Q: What is the target?

A: It is a Fis family transcriptional regulator from Paraburkholderia, possibly just one domain of it. The binder is a nanobody.

Q: The target sequence is: MLDPYNIGVCAELEIIAGMPVSKKTVSSRKAVQSRQSKRLFLPLARENAEKVVLRCRMALESIRRGDGDRTAADLMASTLLLTTFLTEAGHGLLPMSLLEETERMLFDTLNTGVQTGVWVFAEPLIRSLMTVVNEHDRQLRETRLRVVIEASARLDRYIDRQKAGAA

The starting nanobody is: EVQLQASGGGLVQPGGSLRLSCAASGITSRIQAMSWYRQAPGKQREVVATIARSDRTNYQDSVEGRFTISRDMAKNTVYLQMNSLKPEDTAVYFCNAILRGDTIEFYWGQGTQVTVSS

The predicted pose of the binder on its target:
Amino acid sequence: MLDPYNIGVCAELEIIAGMPVSKKTVSSRKAVQSRQSKRLFLPLARENAEKVVLRCRMALESIRRGDGDRTAADLMASTLLLTTFLTEAGHGLLPMSLLEETERMLFDTLNTGVQTGVWVFAEPLIRSLMTVVNEHDRQLRETRLRVVIEASARLDRYIDRQKAGAA
Amino acid sequence: EVQLQASGGGLVQPGGSLRLSCAASGITSRIQAMSWYRQAPGKQREVVATIARSDRTNYQDSVEGRFTISRDMAKNTVYLQMNSLKPEDTAVYFCNAILRGDTIEFYWGQGTQVTVSS
């Protein structure tokens, strides 16, 4: 399972000198923490945001062309959930009703895909996902990194609950 | 609307081979994927292999390496080459086409019997 936001978010966390738990030295840790804490008030680095959005657009295009697979479908689900979580946190311009309907359509399609091995999306779902990806692009360019990290952590917990419930 | 005609089943000994064909007619330009399913007596129908419009393929674990799905675009026909057949492959095989529009539409062919027996 691929999660493009873990790649981008992890890169920023590693730059922030990693870990909320252990540090190497007191003096080095103070200087690094001060500088990297300021990055939490800025959006995700432009290069990382662009990578994430490109992967989302490529996945959706593959689905539109009839070349979709489970990896592309899972990425659309992660993107939709992150967009929704950021919107619930006050950083979205799309109506929640649009996001909720898109989620319903997408998860019905995912259930069919798991059961059949076929990852085909209906036209209305593709159009809604295009809108979601455009909004997510804006969110990543404009939303402070701290908020994105919190949304990503919420997604990780959501995924963990889904795996535990299935077990 | 799409119509599917499956053929090529038969009786074969274990270790043998068969090739199934599924010819599509009608409005085939909307087809996004074609699949082979099978149904053994007393069991639910299950997907065996799928080929997407892009020629990407997917296989059930139990047939991977033994079965190959392929497509002839000029004939609008999908094939299932079944090698190293086992008695547990005995089933009625169905082809399926999936069309995309405002909804996802499923079209089914008639089944063709495959029997693997000594």
């Amino acid at each position: 399972m691929l999660d493009p936001y873990n790649i981008g978010v992890c890169a920023e966390l590693e730059i922030i000198a990693g870990m909320p738990v252990s540090k190497k030295t007191v003096s080095s840790r103070k200087a690094v923490q001060s500088r990297q804490s300021k990055r939490l008030f800025l959006p995700l680095a432009r290069e990382n945001a662009e990578k994430v959005v490109l992967r989302c657009r490529m996945a959706l295009e593959s689905i539109r062309r009839g070349d979709g697979d489970r990896t592309a479908a899972d990425l659309m689900a992660s993107t939709l959930l992150l967009t929704t979580f950021l919107t619930e946190a006050g950083h979205g311009l799309l109506p929640m009703s649009l996001l909720e309907e898109t989620e319903r359509m997408l998860f019905d399609t995912l259930n069919t895909g798991v059961q059949t091995g076929v990852w085909v999306f209906a036209e209305p779902l593709i159009r809604s996902l295009m809108t979601v990806v455009n909004e997510h692009d804006r969110q990543l360019r404009e939303t402070r990194l701290r908020v994105v990290i919190e949304a990503s952590a919420r997604l990780d917990r959501y995924i963990d609950r889904q795996k535990a419930g299935a077990a | 609307e799409v119509q599917l005609q499956a053929s090529g089943g038969g009786l074969v000994q274990p270790g043998g081979s068969l090739r199934l064909s599924c010819a599509a007619s009608g409005i085939t330009s909307r087809i996004q994927a074609m699949s082979w399913y099978r149904q053994a007596p007393g069991k639910q129908r299950e997907v065996v292999a799928t080929i997407a419009r892009s020629d990407r393929t997917n296989y059930q674990d139990s047939v991977e390496g033994r079965f190959t799905i392929s497509r002839d675009m000029a004939k609008n026909t999908v094939y299932l080459q079944m090698n190293s057949l086992k008695p547990e492959d005995t089933a009625v095989y169905f082809c399926n086409a999936i069309l995309r529009g405002d909804t996802i539409e499923f079209y089914w062919g008639q089944g063709t019997q495959v029997t693997v027996s000594s």

Where do they meet?

A: Mainly along two stretches of the target, I63 to D69 and T112 to I126, each part helix and part loop. The binder's CDR2 faces the first, while CDR3 lies mostly on the second. Numbering is sequential along each chain, with no antibody scheme. All structures and binding effects here are computed, not measured.

Q: The first mutant is S35N, in the binder's CDR1, where serine grazes target V118. Is that a gain or a loss?

A: A predicted loss, so it is dropped. Asparagine also just grazes V118, and binder S54 stops packing on target D67. The larger amide may nudge the neighboring loops.

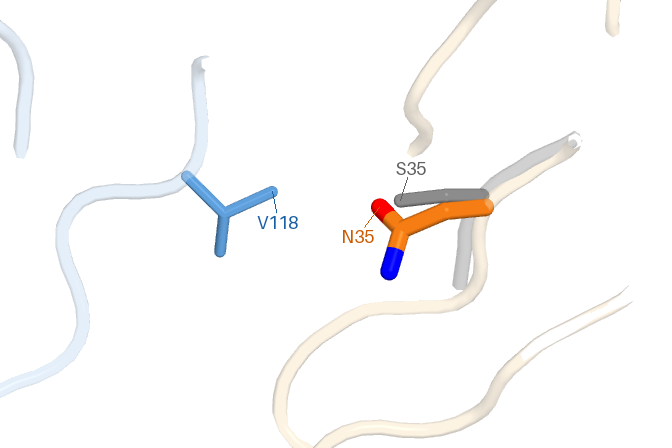
S35N near target V118, with the old side chain gray, the new one orange and target residues blue. In every panel, a dashed line is a polar contact in that particular model; the text goes by what most predictions agree on, which may be fewer bonds.

Q: Binder R53, in CDR2, lightly touches target R65 and G66. Would R53Y hurt the grip?

A: Yes, it is predicted to weaken binding greatly, and R53 stays. No reliable pose emerges, so there are no contacts to interpret. A rigid ring may not fit where a flexible chain does.

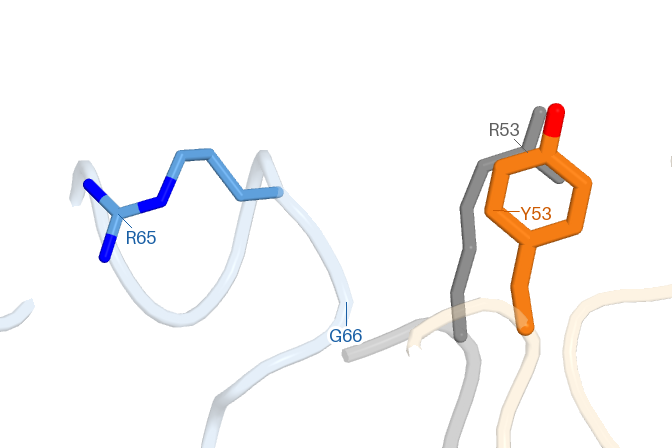
R53Y with target R65 and G66.

Q: Next door, binder A52 brushes target G66. Explain what A52N does.

A: It enhances predicted binding and enters the parent sequence, the best design so far. Asparagine hydrogen-bonds to the G66 backbone, while binder R53 packs on G66 and binder A33 on target V118. A short amide probably suits this exposed backbone, which alanine's methyl cannot bond to.

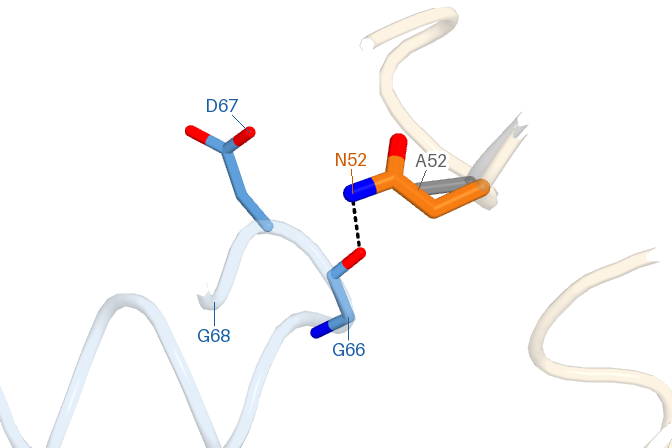
A52N with target G66, D67 and G68.

Q: In CDR3, binder I98 packs on target V118 and V120, and I104 on V120, F121 and A122. Is my colleague right that I98T with I104V binds more poorly than the parent sequence?

A: No, the mutant is predicted to bind more strongly, and both edits are kept. The smaller, still beta-branched side chains keep the same partners. They may fit this hydrophobic patch more comfortably, but the contacts do not explain the gain, and neither edit can be credited alone.

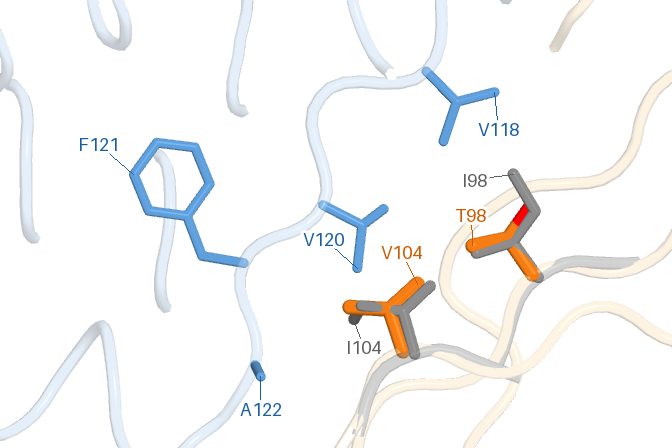
I98T and I104V with target V118, V120, F121 and A122.

Q: Is R53Q, at the binder arginine beside target R65 and G66, a gain or a loss?

A: Seemingly neither in the predictions, so arginine stays. Glutamine packs on G66, suggesting that a flexible polar chain can serve here without a positive charge.

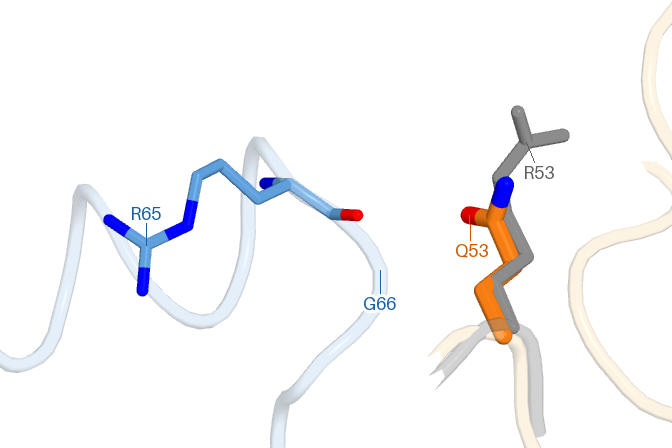
R53Q with target R65 and G66.

Q: Binder S35 skims target V118, and N52 bonds to the target's G66 backbone. Would S35T with N52L hurt the grip?

A: No, predicted binding holds steady, and the parent sequence stands. Threonine still skims V118. Leucine gives up the hydrogen bond but packs on target D67, to which binder S54 gains a hydrogen bond. These may offset the loss, though the two edits cannot be separated.

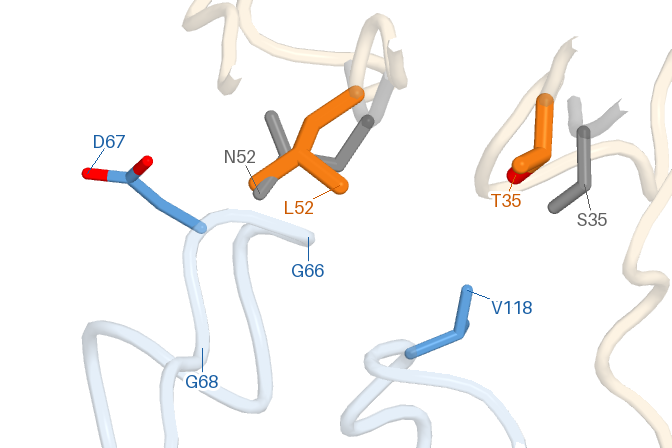
S35T and N52L with target G66, D67, G68 and V118.

Q: Binder T103, in CDR3, has only glancing contact with target A122. What does T103L do?

A: It leaves computed binding about the same and is not kept. Leucine hardly reaches A122 either, so its extra hydrophobic surface probably goes unused.

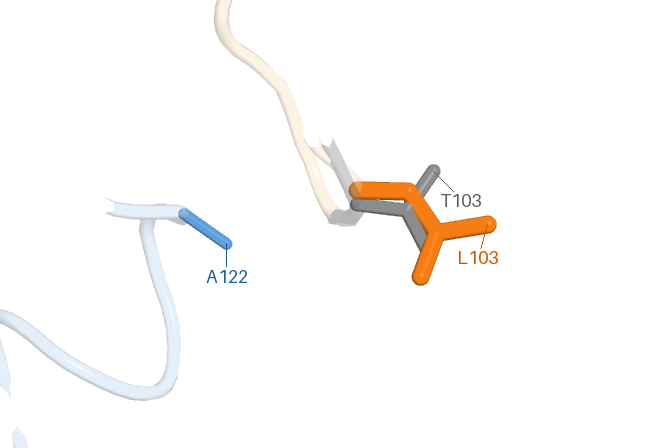
T103L with target A122.

Q: R53G removes the binder side chain that brushes target R65 and G66. Does it bind more poorly, as my colleague thinks?

A: Yes, the prediction agrees, and it is discarded. Glycine only grazes G66, although binder S54 gains a hydrogen bond to target D67 and binder R56 packs there. Glycine may leave this part of CDR2 too loose.

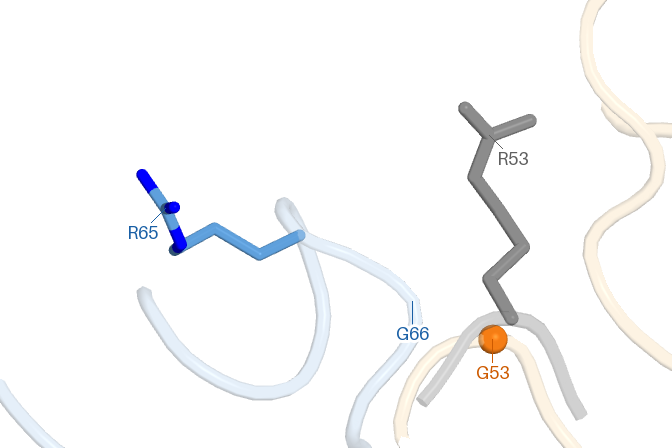
R53G with target R65 and G66.

Q: R53D reverses the charge of that same arginine, near target R65 and G66. Gain or loss?

A: A large predicted loss, so R53 remains. The mutant has no dependable pose. A short acid may be repelled by nearby target D67. Taken together, the edits here suggest a need for a long, flexible, nonacidic side chain.

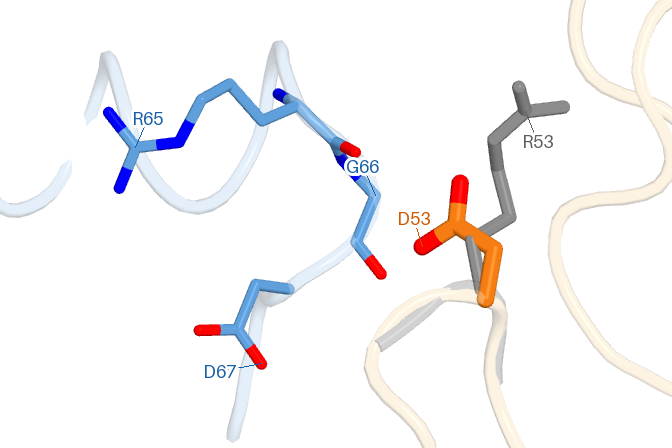
R53D laid onto the parent sequence's pose, with target R65, G66 and D67.

Q: Binder N52 bonds to the backbone of target G66, and T98 rests on target V118 and V120. Would N52R with T98I hurt the grip?

A: Yes, modelled binding is far weaker, and neither is kept. Arginine bonds to the target's G68 backbone instead, while isoleucine keeps threonine's partners. Binder A33 loses its packing on V118, and S54 trades packing on target D67 for a hydrogen bond. Arginine may be too long here, but restoring isoleucine could also contribute.

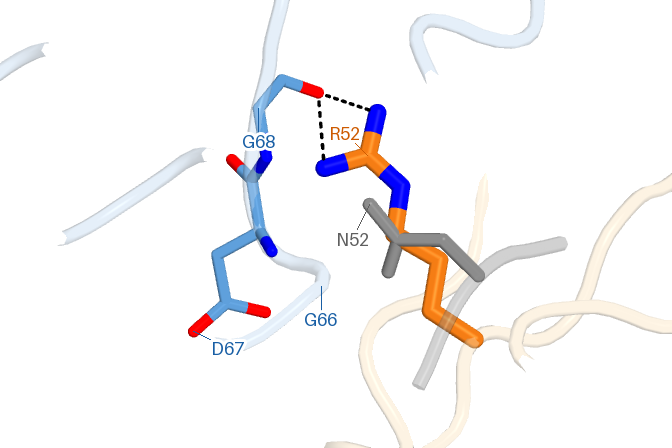
N52R with target G66, D67 and G68.

Q: Explain what N52E alone does, replacing the binder amide that bonds to target G66.

A: It severely impairs predicted binding, so N52 stays. Glutamate merely brushes target G66, D67 and G68. Binder R56 loses its salt bridge to D67, and A33 its packing on target V118, although S54 and R56 gain hydrogen bonds to D67. Glutamate cannot donate a hydrogen bond to a backbone carbonyl, and its charge probably opposes this acidic loop.

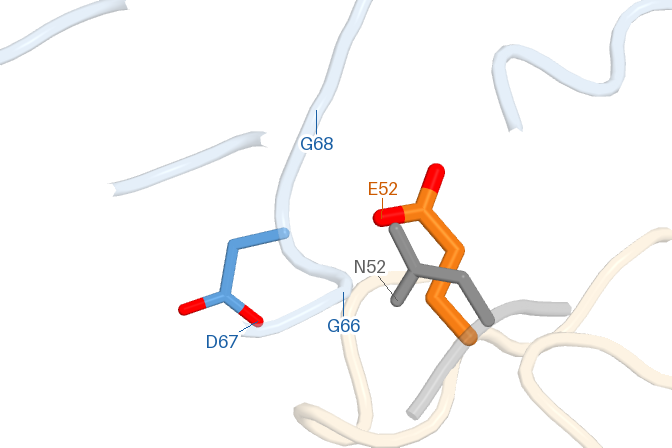
N52E with target G66, D67 and G68.

Q: Binder D102, in CDR3, just reaches target A122 and P124. Is my colleague right to expect poorer binding from D102R?

A: No, predicted binding is comparable, and the parent sequence is unchanged. Arginine makes the same faint contacts, so charge seems to matter little at this edge.

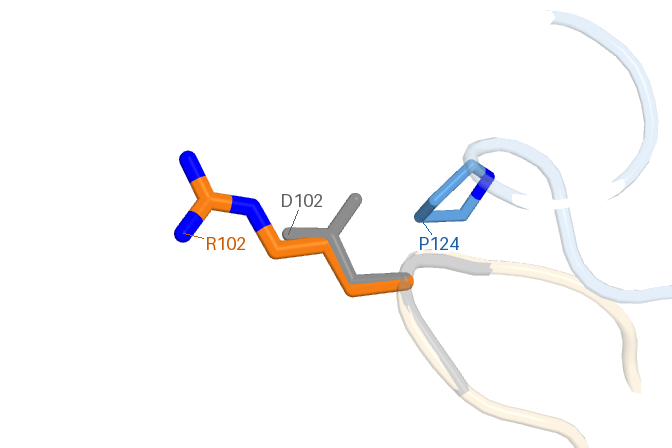
D102R with target P124.

Q: Binder S54, in CDR2, packs on target D67. Is S54G a gain or a loss?

A: A predicted gain, and it joins the parent sequence. Glycine itself hardly touches target G66 and D67, but its neighbors gain hydrogen bonds to the target backbone: N52 to G68, R56 to D67, and R53, through its own backbone, to G66. Glycine's small size and flexibility probably let the two loops settle together.

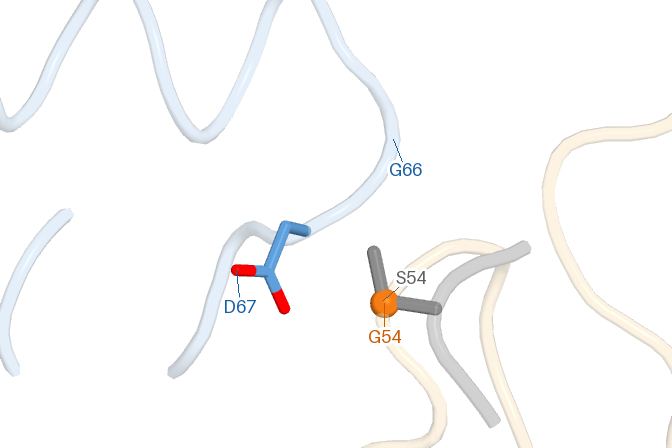
S54G with target G66 and D67.

Q: Binder G101, in CDR3, makes a backbone-to-backbone hydrogen bond with target E123. Would G101F hurt the grip?

A: Yes, it is expected to weaken binding, so glycine stays. The bond survives and binder D102 gains packing on target P124, so the contacts do not explain the loss. The loop may need a shape that glycine adopts more easily.

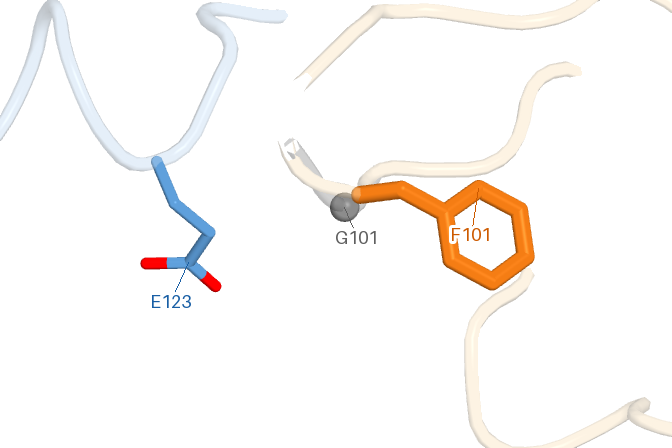
G101F with target E123.

Q: Binder R100 hydrogen-bonds to the backbone of target I63 and R64, forms a salt bridge with E123, and packs on R64, V120 through E123, and I126. Binder D102 grazes target A122 and P124. What does R100K with D102Q do?

A: It leaves predicted binding about level and is not adopted. Lysine keeps the salt bridge and the R64 bond, but loses the I63 bond and packs only on F121 and E123. Glutamine lightly touches target A122, E123, P124 and R127. The retained positive charge may be enough, though D102Q could mask a cost.

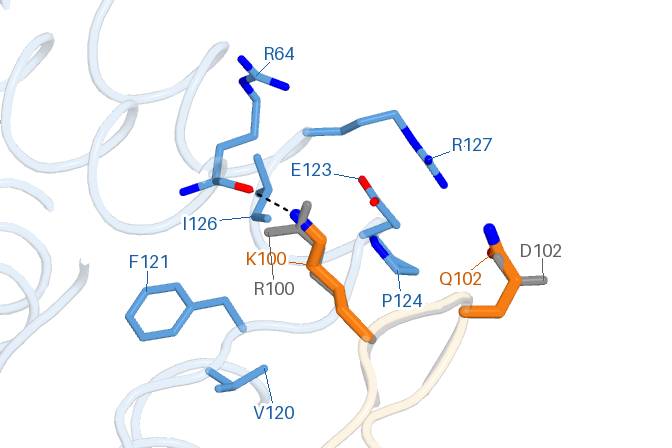
R100K and D102Q with target R64, V120, F121, E123, P124, I126 and R127.

Q: Which design is best overall?

A: The one carrying A52N, S54G, I98T and I104V. It is predicted to bind far better than the start, with a confidently modelled interface.

Its sequence is: EVQLQASGGGLVQPGGSLRLSCAASGITSRIQAMSWYRQAPGKQREVVATINRGDRTNYQDSVEGRFTISRDMAKNTVYLQMNSLKPEDTAVYFCNATLRGDTVEFYWGQGTQVTVSS

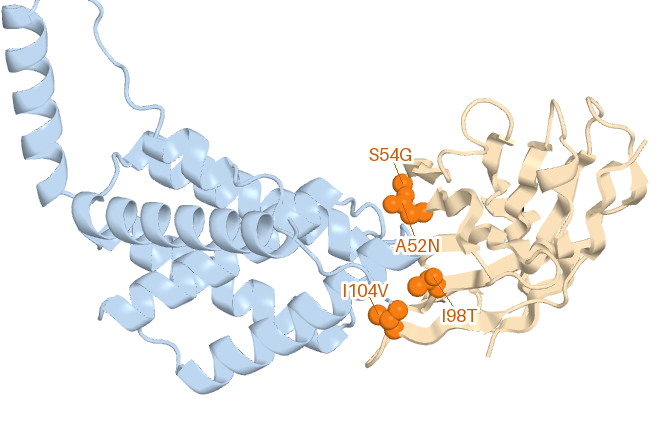
The final complex, with the target pale blue, the binder pale orange and the side chains changed from the start as orange spheres.

Q: What does this target want from a binder?

A: At the target's G66 to D69 loop, the predictions favor backbone hydrogen bonds and a positive partner for the acids. On the binder, that means asparagine at 52, a long flexible residue such as arginine or glutamine at 53, glycine at 54, and R56 bridging to target D67 and D69.

On the target's V118 to A122 patch, they favor modest side chains, with binder T98 and V104 as a pair, supported by Q32, A33 and T50. Binder 100 appears to suit a long positive side chain reaching target E123 and the R64 backbone, with glycine beside it at 101. Binder 102 and 103 seem tolerant.

The predictions argue against acids at binder 52 or 53, tyrosine or glycine at 53, asparagine at 35, phenylalanine at 101, and N52R combined with T98I.